# Reading the interface of a minibinder for methylmalonyl-CoA epimerase

The starting design is a 73-residue minibinder whose two helices, joined by a loop, lie against a bacterial methylmalonyl-CoA epimerase.

Target sequence: MLPDKDCILDHVAIAVSDLEKSIKIYEDLGLTFAAEREVVESQAVTTAFAAIDENAHIELLCPYGEDGPIHKYIAKKGEGIHHLCFKVPDVEKKAKELRDKGYVLLYDKASMGAGNCLVNFIHPKSTGGVLIEISQKL

Starting binder: SRRRRRRLRRRLRRLERDFQELDDDFEEALEEELEDGDGEMSDEAEDEFWDFMPEFLKYDHQIRFVQRLLAAL

Predicted starting complex, target first:
């Protein structure tokens, strides 16, 4: 049986120290990275993207310089999966369901993200160590 | 249009400024928690770290979204 059709993987974000080396790993696996990179200079991060299927993609998050949130993440937690993001039809309803089951949500109420989306996050302490984002397109 | 591009650039600068303020506050809070430990991240420092990560991601996504809109003009 397929999982609940109302919960769809949006992306897997991976923190990496060497962008080109990491791109090669996933290209050897069979993925194709877009030629474009997205750079957020204020956060000192370069992001590369590879589609997995029609819904989901991989984001490689690579810091440059010695400051910025991804550099800090790698220094504390190492390279690896930074977070998973799932699209859900109703973030507040999902958050309530998860809270009722004992999960820890990082926001009391969903917060506005980019592109007219509502988001919330599940704390890694209640997921076995994985930061999970849930997102609702409005 | 020139008007929309100018608006988007102003929005981008505001997002970057607001993130810098958040990052500065996080660094200050984290330093206070580490000073009370012997260099290890305390439970309090872990809480600050995980309070900060969603905010970072929100700004990251909003900044990238505005940058994509600017590139499409």
């Amino acid at each position: 049986m397929l999982p609940d059709k109302d919960c769809i993987l949006d992306h897997v974000a991976i923190a990496v120290s060497d962008l080109e080396k990491s791109i090669k790993i996933y290209e050897d696996l069979g993925l194709t990275f877009a030629a474009e990179r997205e750079v957020v200079e204020s956060q000192a991060v370069t992001t590369a993207f590879a589609a997995i299927d029609e819904n989901a993609h991989i984001e490689l998050l690579c810091p440059y310089g010695e400051d910025g949130p991804i550099h800090k993440y790698i220094a504390k937690k190492g390279e690896g999966i930074h977070h998973l993001c799932f699209k859900v039809p109703d973030v507040e309803k999902k958050a309530k369901e998860l809270r009722d089951k004992g999960y820890v949500l990082l926001y009391d109420k969903a917060s506005m993200g980019a592109g007219n989306c509502l988001v919330n996050f599940i704390h890694p302490k209640s997921t076995g160590g994985v930061l999970i984002e849930i997102s609702q397109k409005l | 249009s020139r008007r929309r591009r100018r608006r988007l650039r102003r929005r981008l600068r505001r997002l970057e400024r607001d993130f810098q303020e958040l990052d500065d506050d996080f660094e200050e809070a984290l330093e206070e928690e580490l000073e009370d430990g012997d260099g290890e991240m305390s439970d309090e420092a872990e809480d600050e770290f995980w309070d900060f990560m969603p905010e970072f991601l929100k700004y990251d996504h909003q900044i990238r979204f505005v940058q994509r809109l600017l590139a499409a003009l």

The binder's second helix supplies most of the interface, running from the target's Lys76 and Lys77, past its His82, His83 and Phe121, to its acidic Glu38 and Glu59. The first helix rests alongside, against target Ser42, Gln43, Pro69 and Lys72.

Every structure and binding outcome here comes from prediction, and none is measured. Each mutant is built on and compared with the incumbent, the best design so far.

## 1. Aspartate 23 to phenylalanine

In the first helix, binder Asp23 forms a salt bridge with target Lys72. As a result of this change, predicted affinity is gained. Phe23 lies against target Asp67, Gly68, Pro69 and Lys72, and covering that surface is probably worth more than an exposed charge pair. This mutant becomes the incumbent.

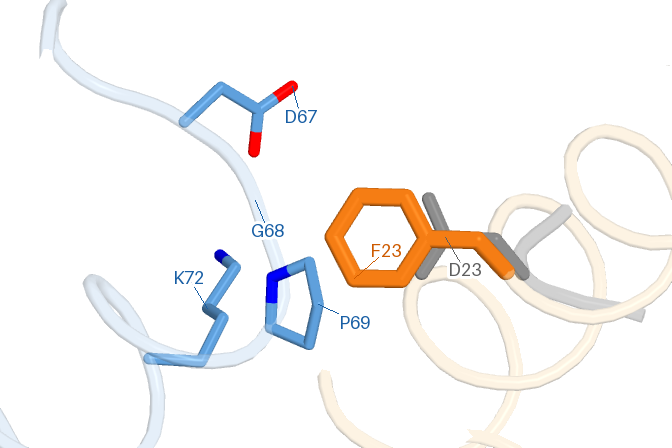
Aspartate 23 (gray) to phenylalanine (orange), with target Asp67, Gly68, Pro69 and Lys72 in blue. Here and below, any dashes link polar atoms that lie close in one sampled model; the discussion ignores those that don't recur across predictions.

## 2. Leucine 57 to asparagine

Midway along the second helix, binder Leu57 nestles against target His82, His83 and Phe121. For this variant, we'd expect weaker binding than the incumbent's. Asn57 hydrogen-bonds to target His83 and Glu133 but leaves His82. Burying an amide strips away its water, a cost the new bonds may not repay.

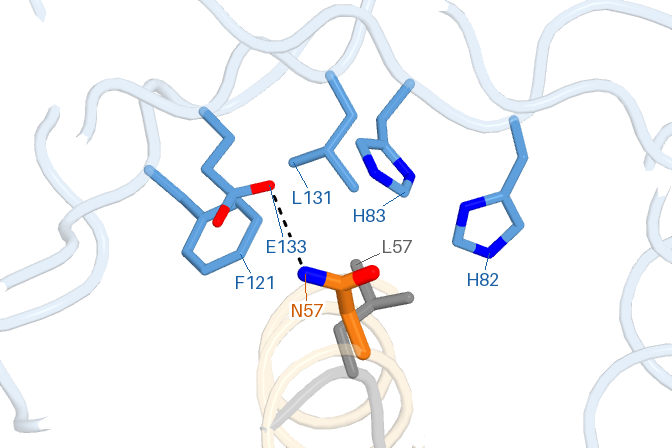
Leucine 57 to asparagine, among target His82, His83, Phe121 and Glu133.

## 3. Phenylalanine 23 to tyrosine, isoleucine 63 to phenylalanine

Binder Phe23 covers the patch around target Pro69, while Ile63, in the second helix, touches target Val40. The pair goes down as no predicted change from the incumbent, which stays. Tyr23 adds hydrogen bonds to the target's Asp67 and Gly68 backbone, and Phe63 extends to target Ser42 and Gln43. Extra contacts need not bring a benefit.

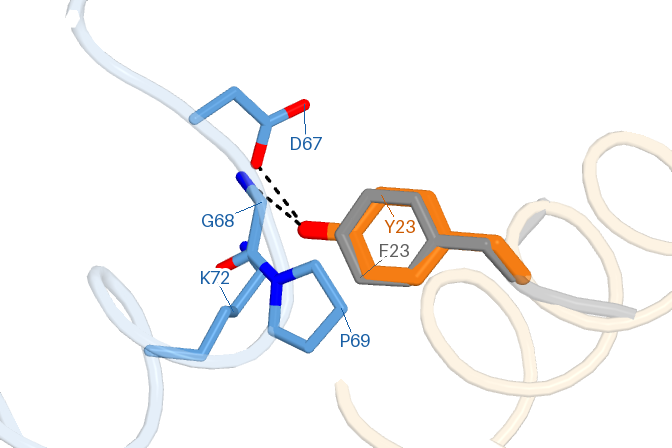
Phenylalanine 23 to tyrosine, beside target Asp67, Gly68, Pro69 and Lys72.

## 4. Glutamate 27 to phenylalanine

Binder Glu27, in the first helix, forms a salt bridge with target Lys72 despite sitting near the negative target Asp67. As I read the prediction, this change is a large loss for binding. Phe27 still touches the lysine but cannot pair with its charge. With binder Asp23 already gone, that remaining bridge may be especially valuable.

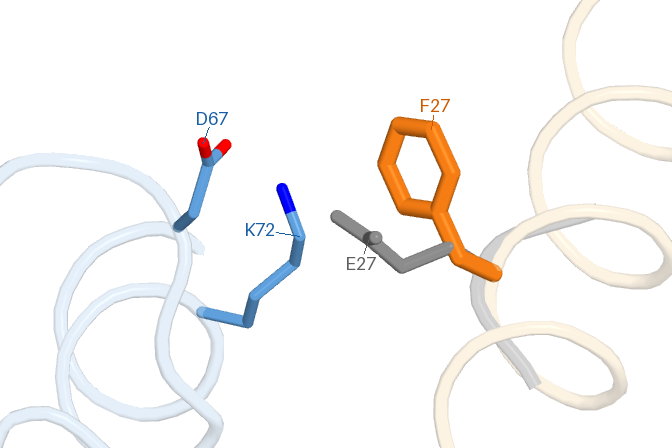
Glutamate 27 to phenylalanine, with target Asp67 and Lys72.

## 5. Glutamate 46 to arginine, arginine 64 to methionine

Both second-helix residues make salt bridges, Glu46 to target Lys77 and Arg64 to target Glu38 and Glu59. For this mutant, modelled affinity falls relative to the incumbent. Arg46 finds no lasting partner, while Met64 makes uncharged contact with target Glu38, Val40 and Thr47. Lost charge pairing is the likely cause, though neither change can be blamed alone.

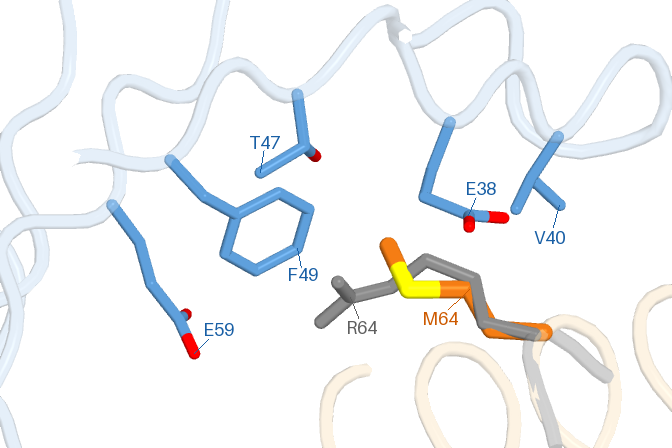
Arginine 64 to methionine, near target Glu38, Val40, Thr47 and Glu59.

## 6. Arginine 68 to tyrosine

Late in the second helix, binder Arg68 also pairs with target Glu38. As a result of the change, computed affinity is lost. Tyr68 has no stable hold on the target, suggesting that this position depends on arginine's reach and positive charge.

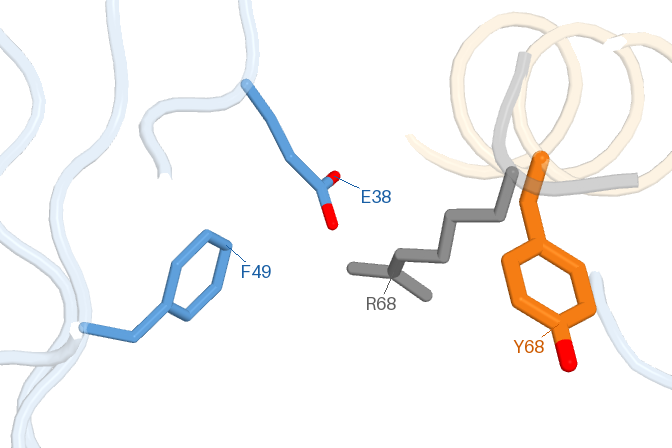
Arginine 68 to tyrosine, with the target's Glu38 and Phe49.

## 7. Phenylalanine 23 to alanine

The binder's Phe23 ring spans target Asp67, Gly68, Pro69 and Lys72. With alanine there, we'd expect binding to be weaker than the incumbent's. Ala23 falls short of the patch, and although binder Phe26 now meets target Lys72, that apparently cannot replace the ring.

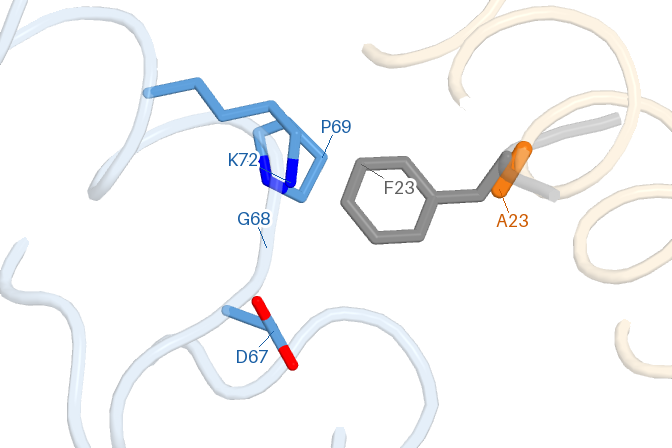
Phenylalanine 23 to alanine, facing target Asp67, Gly68, Pro69 and Lys72.

## 8. Glutamate 55 to isoleucine

Binder Glu55, in the second helix, leans on target Tyr107 and hydrogen-bonds to it. The entry for this mutant is no change in predicted binding, and the incumbent stays. Ile55 only grazes the tyrosine. The hydrogen bond may be worth little because water can satisfy the same groups.

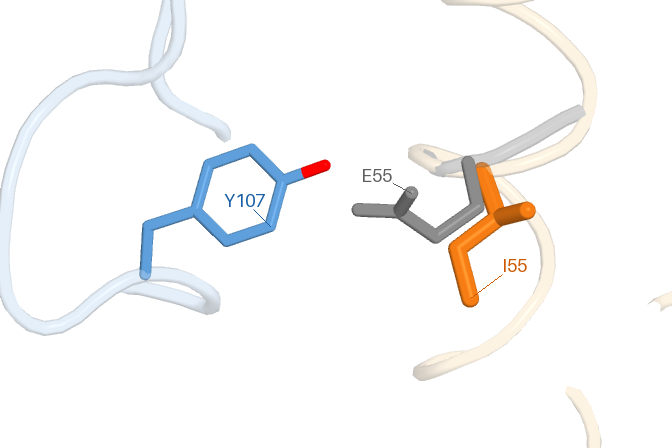
Glutamate 55 to isoleucine, beside target Tyr107.

## 9. Phenylalanine 49 to leucine, arginine 64 to aspartate

Binder Phe49, early in the second helix, rests on target Tyr73, Lys76 and Lys77, while binder Arg64 bridges target Glu38 and Glu59. The way I see it, the pair is a large predicted loss for binding. Leu49 gives up target Lys76, and Asp64 loses the bridges and puts negative charge beside target Glu38, as binder Asp60 now does too. Repulsion is a plausible cause, but the lost ring may contribute.

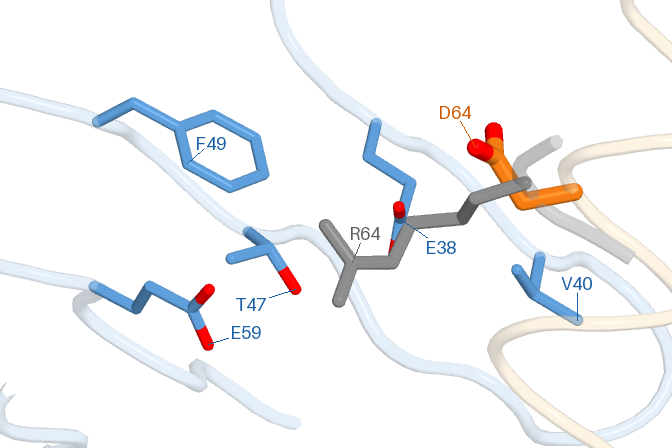
Arginine 64 to aspartate, near target Glu38, Val40 and Glu59.

## 10. Phenylalanine 52 to isoleucine, isoleucine 63 to valine

On the second helix, Phe52 touches target Pro69 and Ile63 touches target Val40. For this variant, predicted affinity falls below the incumbent's. Val63 keeps its partner, whereas Ile52 disengages and nearby binder Phe49, Met53 and Phe56 each shed contact. That points toward position 52, without isolating it.

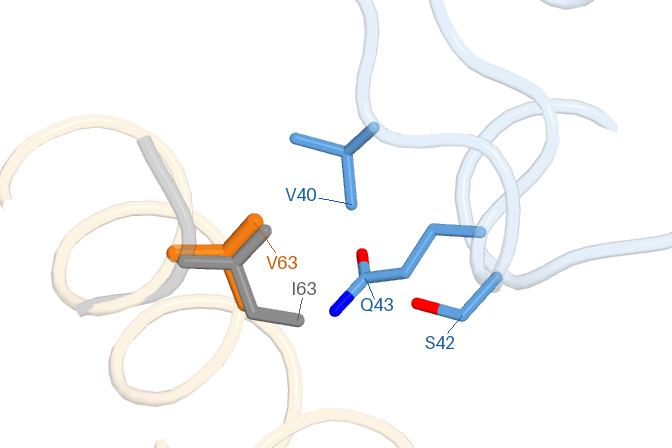
Isoleucine 63 to valine, with target Val40, Ser42 and Gln43.

## 11. Leucine 57 to isoleucine, aspartate 60 to asparagine

Binder Leu57 sits against target His82, His83 and Phe121, and Asp60, a turn along the helix, only brushes target Val40 and Gln43. As a result of these changes, modelled affinity is gained. Ile57 keeps leucine's partners, Asn60 and the binder's Phe56 backbone hydrogen-bond to target Gln43, and binder Glu16 bonds to target Ser42. Removing a negative charge near acidic target residues may help, as may isoleucine's shape, but the credit cannot be divided. Both changes pass into the new incumbent.

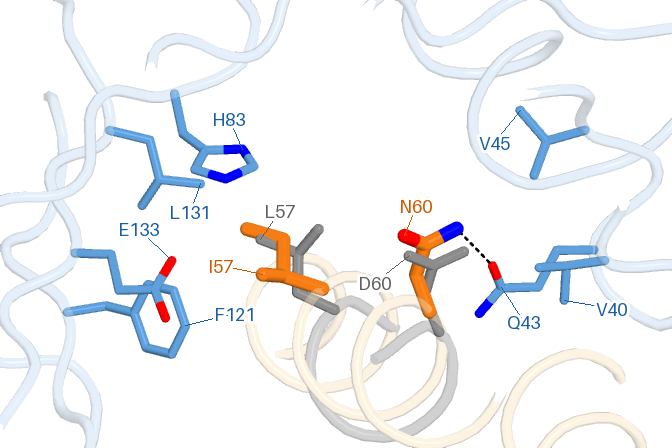
Leucine 57 to isoleucine and aspartate 60 to asparagine, among target Val40, Gln43, His83 and Phe121.

## 12. Tryptophan 50 to histidine, glutamine 67 to isoleucine

In the second helix, Trp50 spreads across target Tyr73, Lys77, His123, Pro124 and Leu131, and Gln67 hydrogen-bonds to the backbone of target Val39. We'd expect this mutant to bind more weakly than the incumbent. His50 retains only target His123 and Pro124, and the Ile67 side chain cannot hydrogen-bond. Either loss could account for the result.

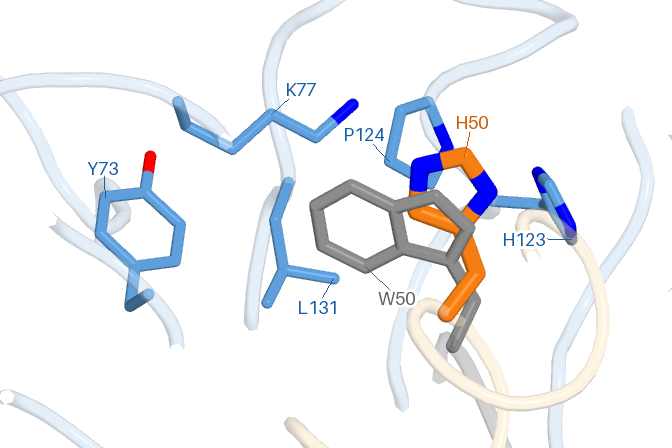
Tryptophan 50 to histidine, with target Tyr73, Lys77, His123, Pro124 and Leu131.

## 13. Methionine 53 to valine, phenylalanine 65 to serine

Along the second helix, Met53 meets target Tyr73 and Phe65 covers target Ala114 and Gly115. This mutant registers no predicted change from the incumbent and is set aside. Val53 contacts target Leu131 instead, while Ser65 scarcely reaches the ring's former partners. That ring seems dispensable, unless the valine compensates.

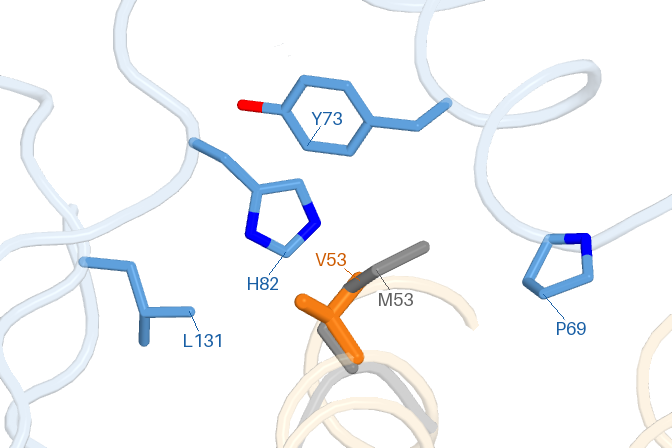
Methionine 53 to valine, among target Pro69, Tyr73, His82 and Leu131.

## 14. Methionine 41 to leucine, lysine 58 to isoleucine

Met41, in the binder's loop, touches target Lys76. Lys58, in its second helix, hydrogen-bonds to target Tyr107 and Ser111 and lies along target Val119 and Phe121. I read the pair as a non-event for predicted binding, so neither is kept. Leu41 preserves the loop contact, and Ile58 loses the hydrogen bonds but still meets target Tyr107, Val119 and Phe121. Lysine's hydrocarbon stem may be what matters there.

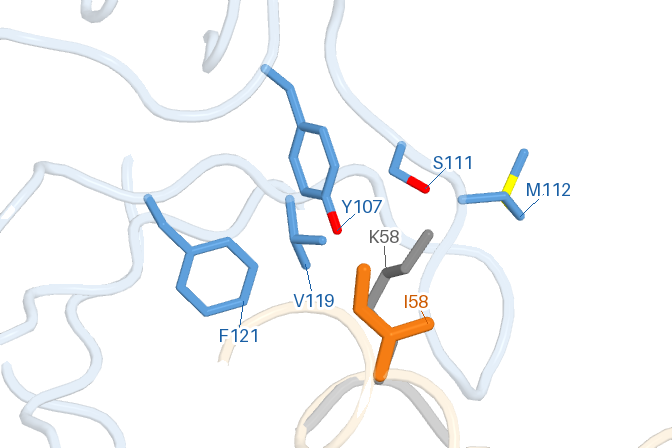
Lysine 58 to isoleucine, near target Tyr107, Ser111, Val119 and Phe121.

## 15. Methionine 41 to phenylalanine

Binder Met41, resting on target Lys76, now changes alone. Computed affinity stays level, and the incumbent holds. Phe41 touches the same lysine, while binder Glu46 switches its salt bridge from target Lys77 to Lys76. This loop position appears to accept various nonpolar shapes.

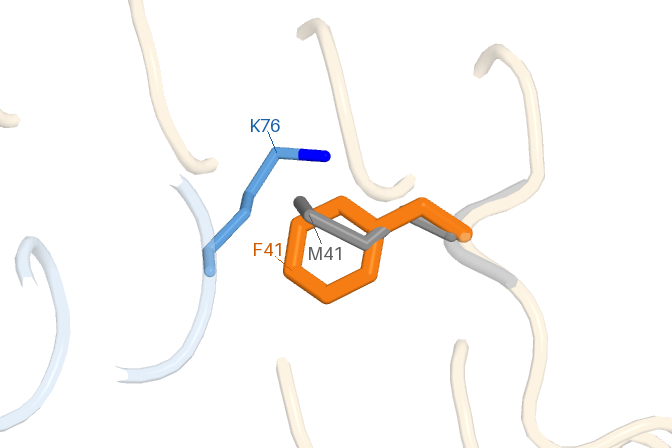
Methionine 41 to phenylalanine, beside target Lys76.

## 16. Tyrosine 59 to phenylalanine, histidine 61 to phenylalanine

In the second helix, Tyr59 skims target Gln43 and His61 hydrogen-bonds to target Glu59. With these changes, predicted affinity is neither gained nor lost, and the incumbent remains. Phe59 stays peripheral, while Phe61 gives up the bond and settles against target Ala114, possibly an even trade.

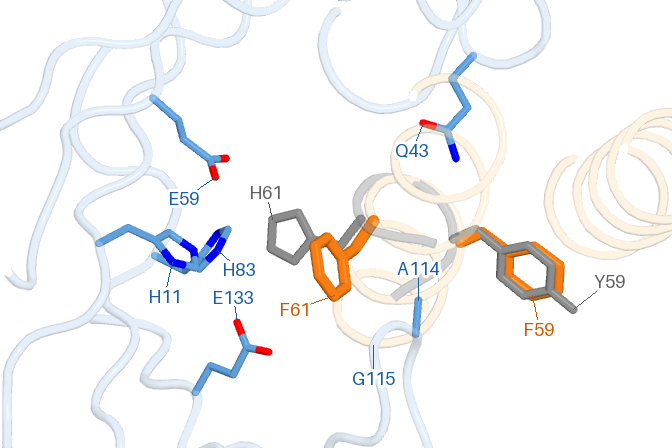
Tyrosine 59 and histidine 61 each to phenylalanine, with target Gln43, Glu59 and Ala114.

## 17. Glutamate 55 to glutamine

Binder Glu55 hydrogen-bonds to target Tyr107. For the glutamine variant, we'd expect binding on par with the incumbent's, so glutamate stays. Gln55 hardly reaches the tyrosine, echoing isoleucine at this position. The bonds from binder Glu16 to target Ser42 also disappear, as in mutants 13, 14 and 16, so they too probably count for little.

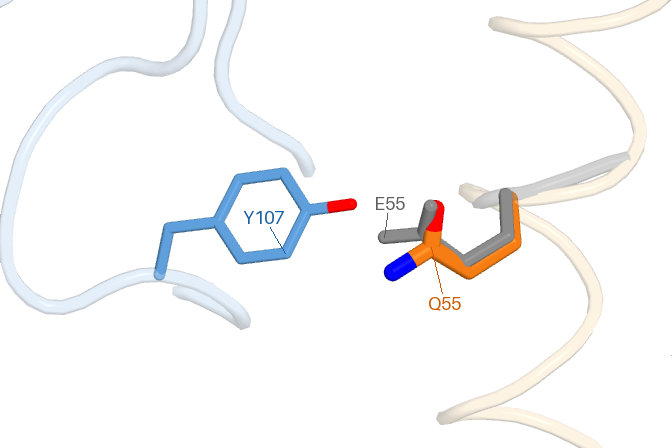
Glutamate 55 to glutamine, next to target Tyr107.

## 18. Tyrosine 59 to phenylalanine

Binder Tyr59, in glancing contact with target Gln43, loses only its hydroxyl. The entry here is no change in modelled binding, and the incumbent stands. Phe59 is just as marginal a contact. This suggests that the change at binder position 61 in mutant 16 is also roughly neutral.

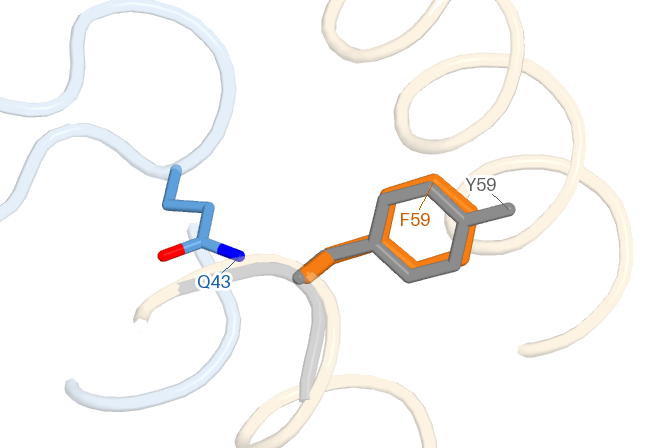
Tyrosine 59 to phenylalanine, near target Gln43.

## 19. Phenylalanine 56 to histidine, histidine 61 to asparagine

Binder Phe56, central to the second helix, sits among target Gln43, Leu61, Pro69, Ile70 and His82, while binder His61 bonds to target Glu59. To my eye, the pair is a non-event for predicted binding, and it is not carried forward. His56 keeps much of the packing and hydrogen-bonds to target Gln43 and His82, whereas Asn61 makes only faint contact. A polar ring may be tolerated because it finds partners.

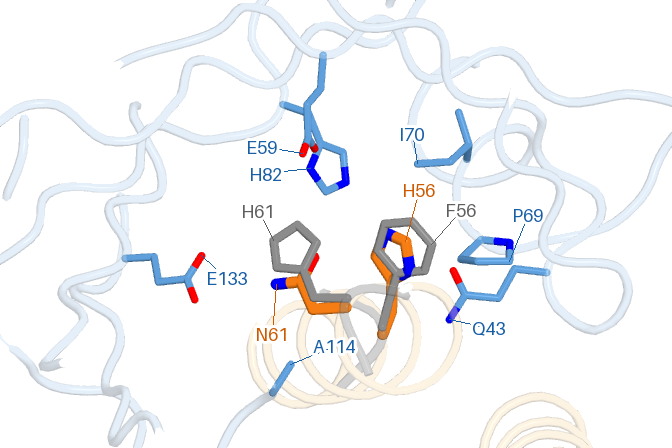
Phenylalanine 56 to histidine and histidine 61 to asparagine, with target Gln43, Glu59, Pro69, Ile70 and His82.

## The resulting design and what the target favors

The best design is mutant 11, which carries aspartate 23 to phenylalanine, leucine 57 to isoleucine and aspartate 60 to asparagine. It is predicted to bind far better than the start, and its interface is modelled with confidence.

Final binder: SRRRRRRLRRRLRRLERDFQELFDDFEEALEEELEDGDGEMSDEAEDEFWDFMPEFIKYNHQIRFVQRLLAAL

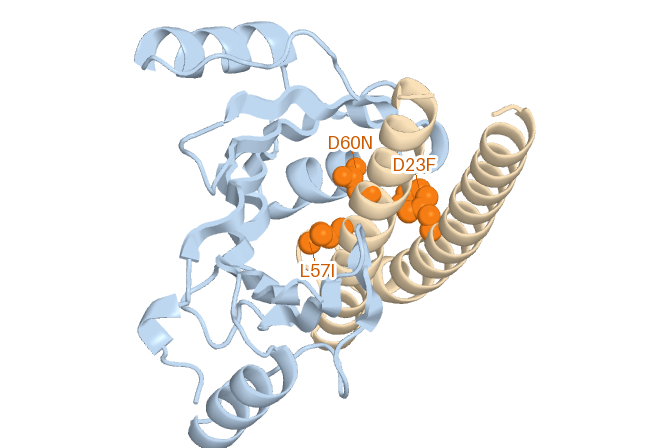
The final complex, with the target pale blue, the binder pale orange and side chains that differ from the start as orange spheres.

The predictions favor an aromatic ring at binder position 23 over target Pro69, and a branched hydrophobic residue at 57 against target His83 and Phe121, best seen as isoleucine together with a neutral amide at 60. They also support keeping the binder's large rings at 49, 50 and 52 and its glutamine at 67, although that evidence comes from paired changes.

Around this packing, they favor complementary charges: binder glutamate at 27 for target Lys72 and arginine at 68 for target Glu38, and probably binder Arg64 and Glu46 as well. Binder positions 41, 55, 59 and 61 look permissive. The changes to avoid are shrinking the binder's residue 23, placing a polar amide at 57, trading the salt bridges at 27 or 68 for rings, and, most likely, bringing negative charge close to target Glu38.